Tuning a nanobody against emfourin

The target is emfourin, a protealysin inhibitor from Bacteroidota.

Target sequence: MRYRIEISGGFSGIPKTYEGRANIEKEQLEKIIHYLEENTNESNPDLRDGQQYSFQIEEGTQSHSALFTEKSLPTELRQLLEQLAHPN

Starting nanobody, numbered sequentially like the target: EVQLQASGGGLVQAGGSLRLSCAASGRTDGINAMAWFRQAPGKEREFVTAISWSSGSTSYTDSVKGRFTISRDNAKNTVYLEMNSLKPEDTAVYYCATSQLAFVVNPSNSNLYAYWGQGTQVTVSS

All structures and binding effects here are model predictions, and experiments might show otherwise.

1. Q: How does the starting design respond to S55R/V105I, in CDR2 and CDR3?

A: Predicted binding is stronger, and this mutant becomes the running best. Ser55 hydrogen-bonds to the target's Glu25 and Glu27; Arg55 keeps a backbone bond to Glu27 and forms a salt bridge with the target's Glu30. The binder's Ser52 and Ser54 also gain bonds to Glu27. Val105 touches the target's Ile24, while the larger Ile105 reaches Leu80 and Gln83 too, plausibly filling a greasy patch better. Either replacement could account for the gain.

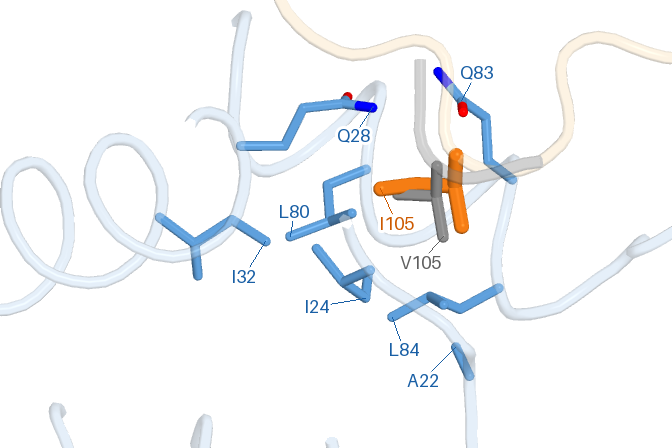
V105I near the target's Ile24, Leu80 and Gln83, with the old side chain gray, the new one orange and target residues blue. Here and below, any dashes link polar atoms that lie close in one sampled model; a bond that most other predictions lack is treated as absent in the text.

2. Q: What follows from R55S/V104G, in CDR2 and CDR3?

A: Predicted binding is far weaker, and the running best stands. The model cannot place this mutant reliably. Arg55's salt bridge is removed, but the starting design manages with serine there, so suspicion falls on Gly104. Val104 bonds through its backbone to the target's Gln28, and flexible glycine may fail to hold that shape.

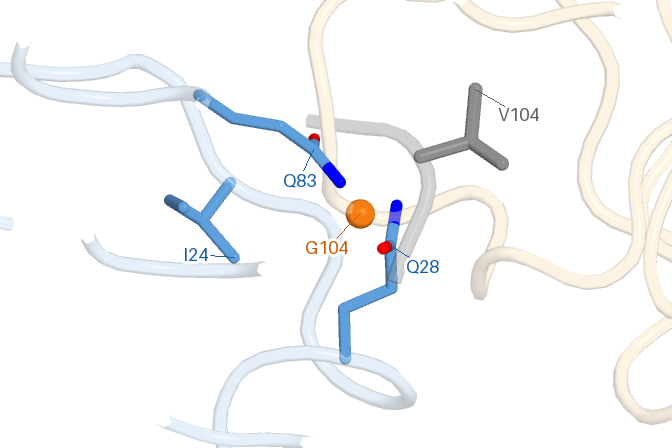
V104G overlaid on the earlier pose, beside the target's Ile24, Gln28 and Gln83.

3. Q: What about R55E/F103W, in the same loops?

A: The pair is predicted to be very harmful and is dropped. No trustworthy complex emerges. Phe103 nestles among the target's Lys31, Ile32, Tyr35, Glu76 and Leu80, where tryptophan may be too bulky. Glu55 would also bring negative charge toward the target's Glu27 and Glu30, so both replacements are suspect.

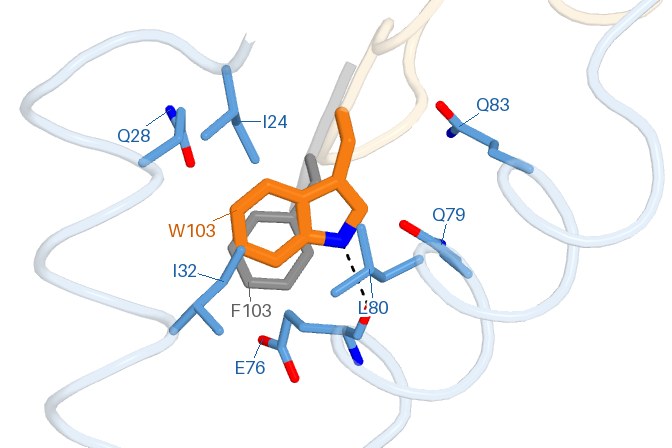
F103W among the target's Ile32, Glu76, Gln79 and Leu80.

4. Q: How does the CDR3 mutant A102P/N109S fare?

A: Predicted binding is weaker, so neither replacement stays. Pro102 retains alanine's contact with the target's Glu76, adding Gln79 and a backbone bond to Lys31. Ser109, like the asparagine before it, only grazes the target's tail at Pro87 and Asn88. These contacts do not explain the loss, though proline might strain the loop.

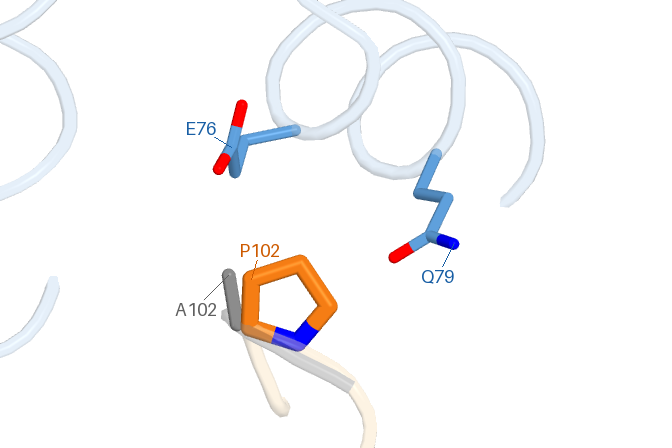
A102P beside the target's Glu76 and Gln79.

5. Q: What happens with A33Y/A102L, in CDR1 and CDR3?

A: This mutant is predicted to be helpful and becomes the running best. Ala33 has no lasting contact, whereas Tyr33 hydrogen-bonds to the target's Glu25 and lies against Gln28. Leu102 extends alanine's reach from the target's Glu76 to Tyr35 and makes a backbone bond to Lys31. Both larger side chains seem to cover unused surface, though their shares cannot be separated.

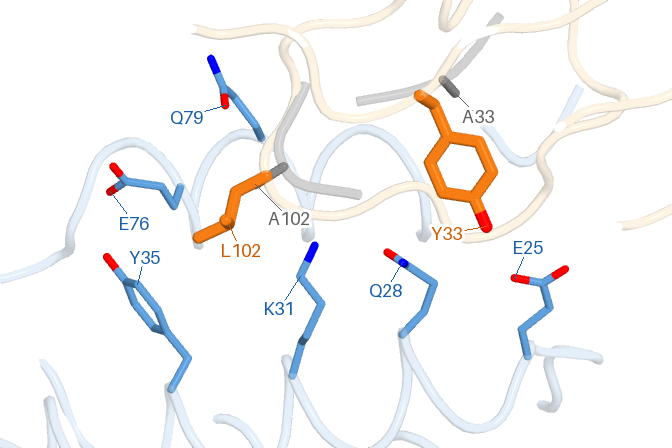
A102L and A33Y with the target's Glu25, Gln28, Tyr35 and Glu76.

6. Q: What is the effect of S57N/I105Y, in CDR2 and CDR3?

A: Predicted binding is much weaker, and the mutant is discarded. Its position on the target is uncertain. In the running best, Ser57 bonds to the target's Glu27, and Ile105 fits against Ile24, Leu80, Gln83 and Leu84. A long, polar-tipped tyrosine probably suits that largely aliphatic patch poorly, although Asn57 may contribute.

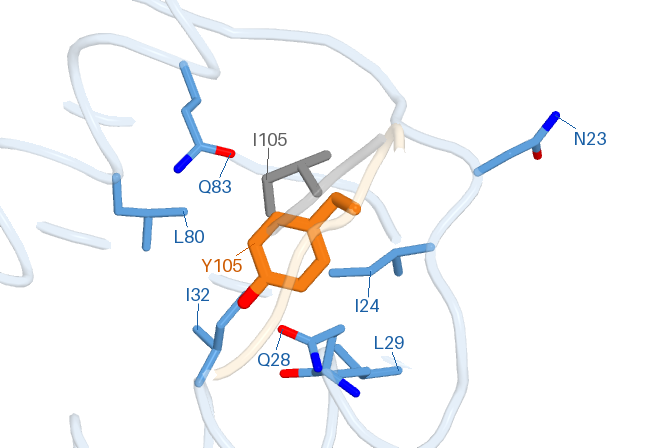
I105Y overlaid on the earlier pose, near the target's Ile24, Ile32 and Leu80.

7. Q: Where does R55S/F103Y, in CDR2 and CDR3, lead?

A: It is predicted to be very harmful and is not kept. The model finds no convincing arrangement. Serine gives up the salt bridge to the target's Glu30 but has been workable before. The likelier problem is Tyr103's hydroxyl, which would be costly to bury near the target's Ile32 and Leu80.

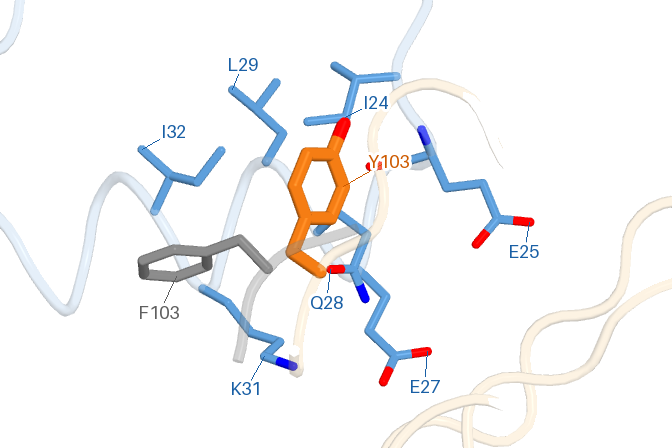
F103Y overlaid on the earlier pose, near the target's Ile24, Lys31 and Ile32.

8. Q: How does S52E/L102F, in CDR2 and CDR3, compare?

A: Predicted binding is weaker, leaving the running best unchanged. Glu52 trades serine's bond to the target's Glu27 for a salt bridge with Lys31. Phe102 keeps leucine's contacts and also leans on Lys31. However, the binder's Tyr33, Ser54 and Arg55 lose their links to the target's Gln28, Glu27 and Glu30, respectively. An acid beside this acidic stretch may disturb more than it adds.

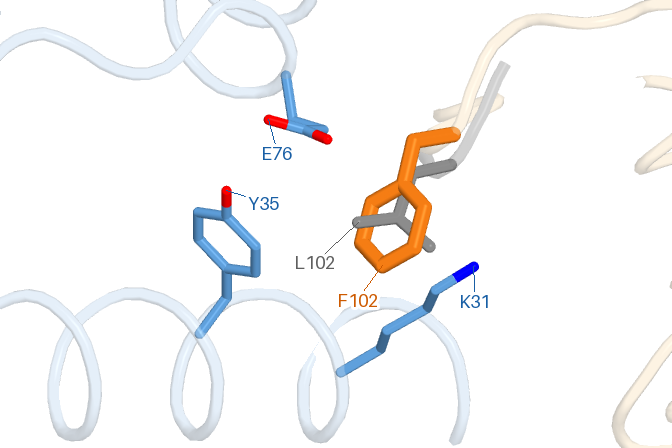
L102F beside the target's Lys31, Tyr35 and Glu76.

9. Q: What comes of R55S/N109M, in CDR2 and CDR3?

A: Predicted binding is stronger, and both replacements enter the running best. Ser55 exchanges the salt bridge to the target's Glu30 for a hydrogen bond to Glu25. Met109 rests against the target's Asn88, which asparagine only brushes, and the binder's Asn32 gains a bond to Gln28. The salt bridge appears dispensable, which strengthens the case against Gly104 and Tyr103 in mutants 2 and 7.

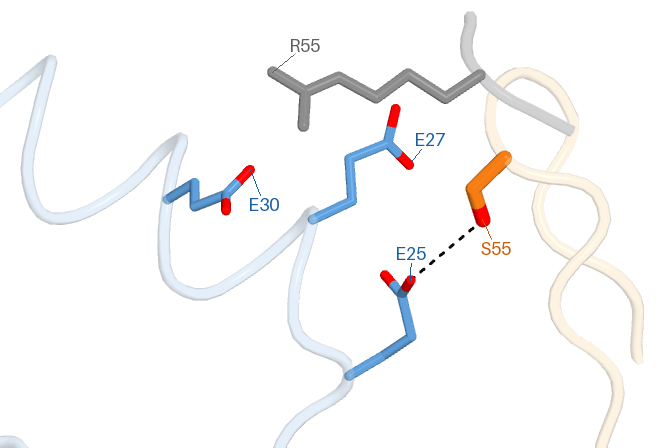
R55S near the target's Glu25, Glu27 and Glu30.

10. Q: What does L101M/V104T do in CDR3?

A: It is predicted to be very harmful and is set aside. Leu101 sits against the target's Gln79, which Met101 merely skims. Thr104 preserves valine's backbone bond to the target's Gln28. Such modest contact changes hardly explain so large a loss; a polar group at 104 might unsettle the loop.

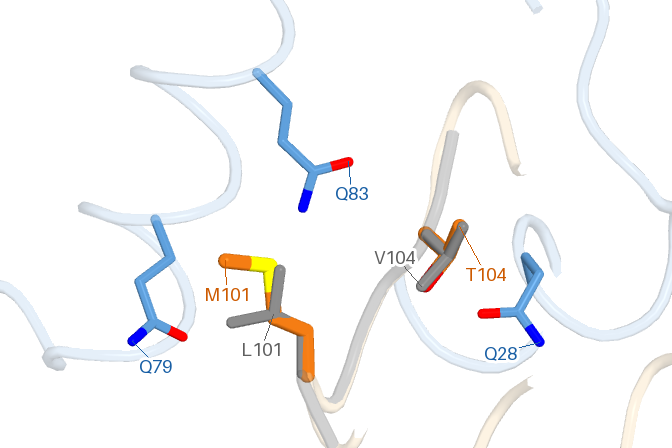
V104T and L101M with the target's Gln28, Gln79 and Gln83.

11. Q: How does Y33L/S52T, in CDR1 and CDR2, turn out?

A: Predicted binding is far weaker, so the running best holds. Leu33 loses tyrosine's contact with the target's Gln28, and Thr52 loses serine's bond to Glu27. Hydrogen bonds from the binder's Asn32 to Gln28 and Lys31, and from Ser55 to Glu25, also vanish. This polar network seems sensitive to side-chain shape.

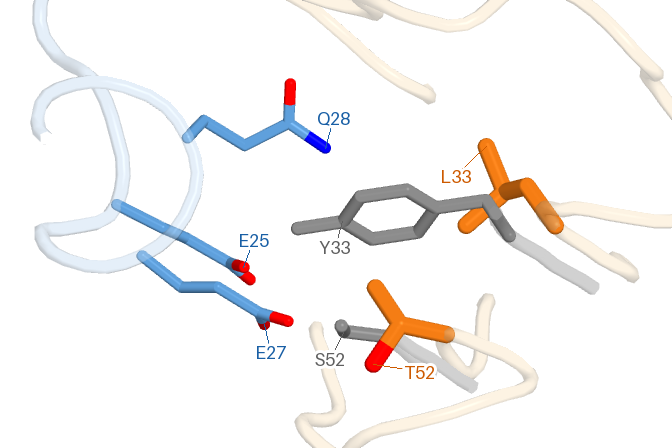
S52T and Y33L near the target's Glu25, Glu27 and Gln28.

12. Q: And N32D/F103Y, in CDR1 and CDR3?

A: The combination is predicted to be very harmful and goes no further. No dependable binding mode appears. The binder's Asn32 bonds to the target's Gln28 and Lys31; aspartate lacks its side-chain donor and adds charge near the target's Glu27. Tyr103 accompanies a second large loss, again with a partner that could share the blame.

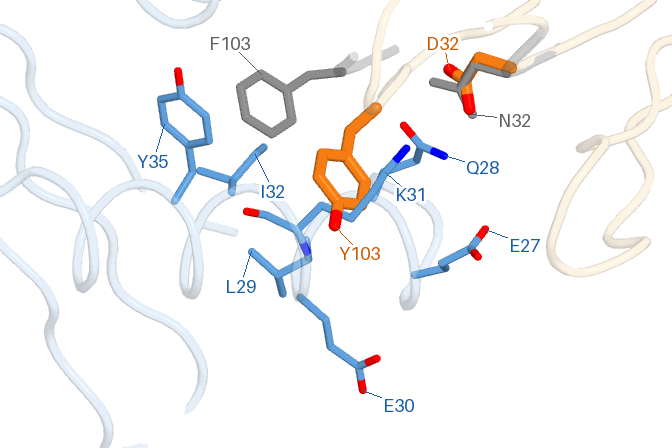
F103Y and N32D overlaid on the earlier pose, by the target's Gln28, Lys31 and Ile32.

13. Q: What results from L101S/L112V in CDR3?

A: Predicted binding is weaker, and both leucines stay. Ser101 scarcely reaches the target's Gln79, while Val112 maintains leucine's contact with Gln83. The binder's Ser55 also loses its bond to the target's Glu25. Shorter side chains probably cover this helix less well.

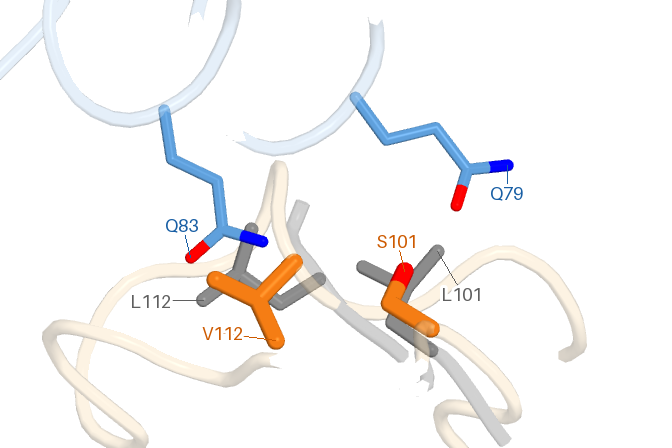
L101S and L112V beside the target's Gln79 and Gln83.

14. Q: How does the design take N32T/F103L, in CDR1 and CDR3?

A: Predicted binding is much weaker, and the mutant is dropped. Thr32 loses asparagine's bonds to the target's Gln28 and Lys31. Leu103 still touches the target's Ile32 and Leu80 but leaves Tyr35 and Glu76. The binder's Leu102 gains contacts with the target's Thr75 and Gln79, while Tyr33, Ser52 and Ser55 lose links to the Glu25–Gln28 stretch. Hydrophobicity alone may not substitute for the flat ring.

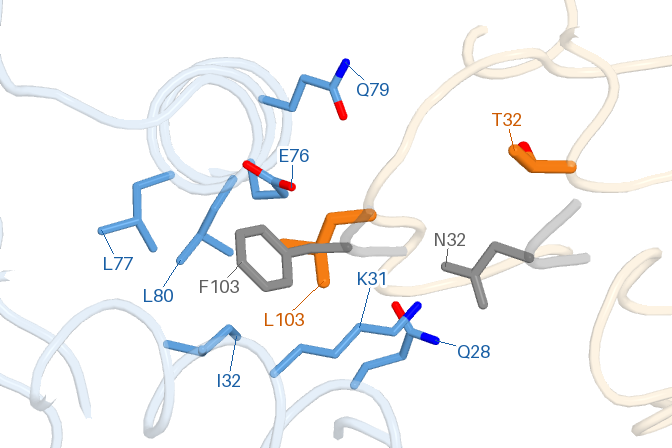
F103L and N32T among the target's Gln28, Lys31, Ile32 and Leu80.

15. Q: What follows from G30S/S55G, in CDR1 and CDR2?

A: The pair is predicted to be harmful and is not adopted. The binder's position 30 makes no steady contact either way. Gly55 swaps serine's bond to the target's Glu25 for a backbone bond to Glu27. The binder's Tyr33 and Ser57 gain bonds to those glutamates, but Asn32 loses its bonds to the target's Gln28 and Lys31, apparently an unfavorable exchange.

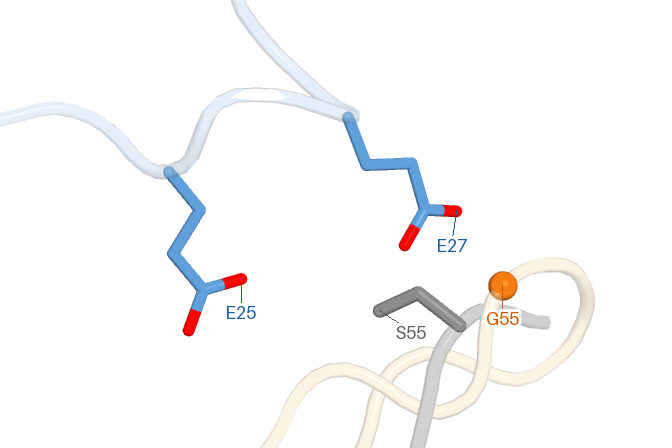
S55G beside the target's Glu25 and Glu27.

16. Q: What happens with S52N/F103D, in CDR2 and CDR3?

A: Predicted binding is far weaker, and the running best remains. The nanobody docks differently: Asp103 abandons phenylalanine's site and makes backbone bonds to the target's Arg4, Glu6 and Gln56. Asn52 has none of serine's hold on the target's Glu27. The cost of burying a charge in the hydrophobic site could explain the move.

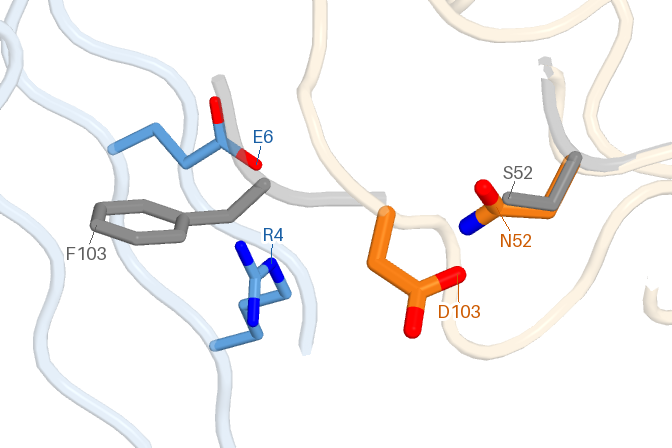
F103D and S52N with the target's Arg4 and Glu6, the earlier binder overlaid on the mutant's pose.

17. Q: How does F103D/V104G, in CDR3, fare?

A: It is predicted to be very harmful and is discarded. The model settles on no credible complex. The ring facing the target's Ile32 and Leu80 is gone, and glycine may loosen the backbone that bonds to Gln28. Each replacement has accompanied a large loss before.

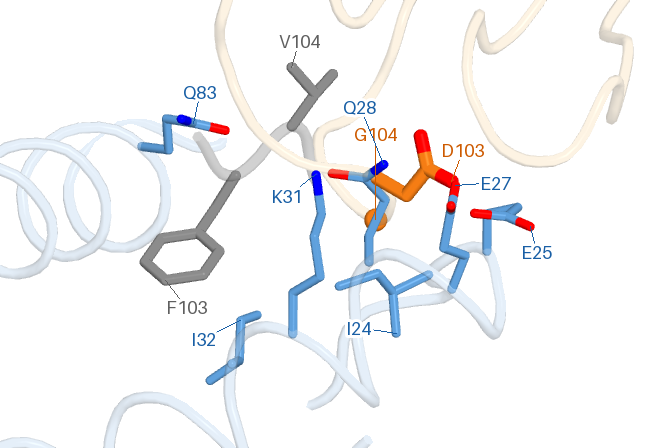
F103D and V104G overlaid on the earlier pose, near the target's Gln28, Ile32 and Gln83.

18. Q: What does Y33R/V104I, in CDR1 and CDR3, bring?

A: Predicted binding is weaker, so neither is retained. Arg33 replaces tyrosine's contact with the target's Gln28 by a salt bridge to Glu25, and Ile104 keeps the backbone bond to Gln28. The binder's Asn32 and Ser55 lose their hydrogen bonds, suggesting that the new charge pair cannot make up for a disturbed network.

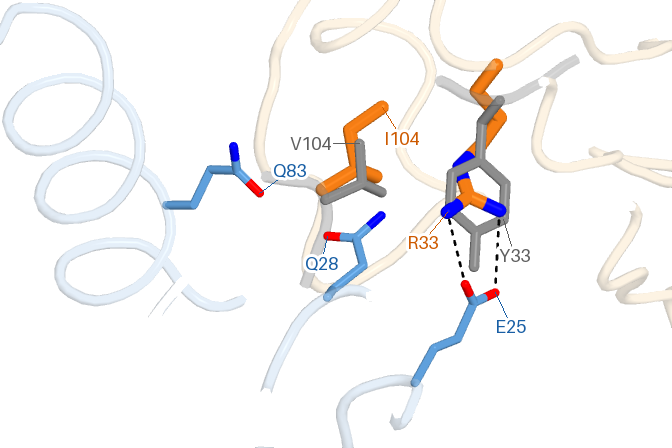
V104I and Y33R with the target's Glu25, Gln28 and Gln83.

19. Q: What is the effect of S57K/M109N, in CDR2 and CDR3?

A: The mutant is predicted to be harmful and is not kept. Despite its complementary charge, Lys57 only brushes the target's Glu25, which serine sits against. Asn109 still contacts the target's Asn88, and the binder's Tyr33 slips off Gln28. The loss cannot be assigned to methionine's removal alone.

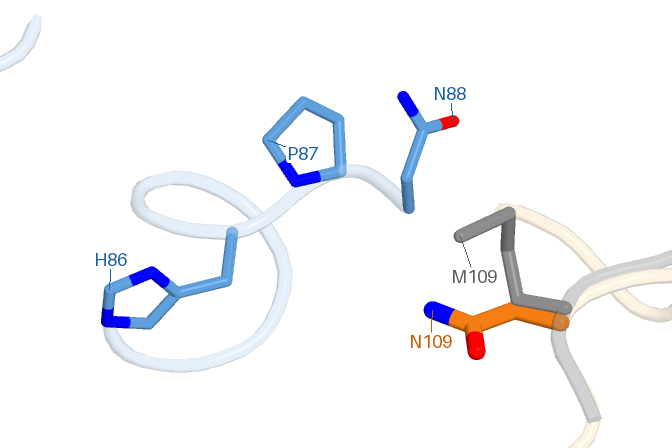
M109N beside the target's His86, Pro87 and Asn88.

The best design overall is mutant 9, which carries A33Y/A102L/V105I/N109M relative to the start, with Ser55 restored. Its predicted binding is far stronger than the starting design's, and its modelled interface is moderately confident.

Final sequence: EVQLQASGGGLVQAGGSLRLSCAASGRTDGINYMAWFRQAPGKEREFVTAISWSSGSTSYTDSVKGRFTISRDNAKNTVYLEMNSLKPEDTAVYYCATSQLLFVINPSMSNLYAYWGQGTQVTVSS

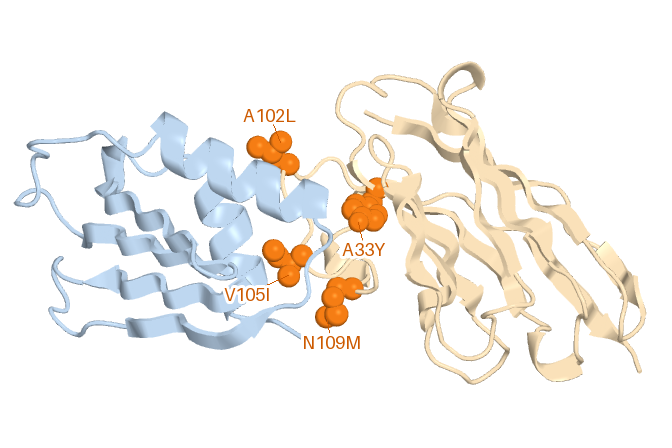
The final complex, with the target pale blue, the binder pale orange and side chains that differ from the start as orange spheres.

What the predictions favor is a hydrophobic CDR3 against the target's helices. The binder's Phe103 is central, lying among the target's Lys31, Ile32, Tyr35, Glu76 and Leu80. Around it, they favor isoleucine at 105 for the target's Ile24, Leu80 and Leu84, leucine at 102 for Tyr35 and Glu76, and leucines at 101 and 112 for Gln79 and Gln83. Valine at 104 may support the loop's backbone bonds, and methionine at 109 suits the target's tail, on thinner evidence.

Opposite the target's Glu25, Glu27, Gln28 and Lys31, the predictions favor neutral polar residues in the binder: Asn32, Tyr33 and serines at 52, 54, 55 and 57. They argue against replacing Phe103, putting glycine or threonine at 104 or tyrosine at 105, adding acids near the target's glutamates, and gaining a salt bridge at the expense of neighboring hydrogen bonds. Because every mutant pairs two replacements, these preferences at single positions remain inferences.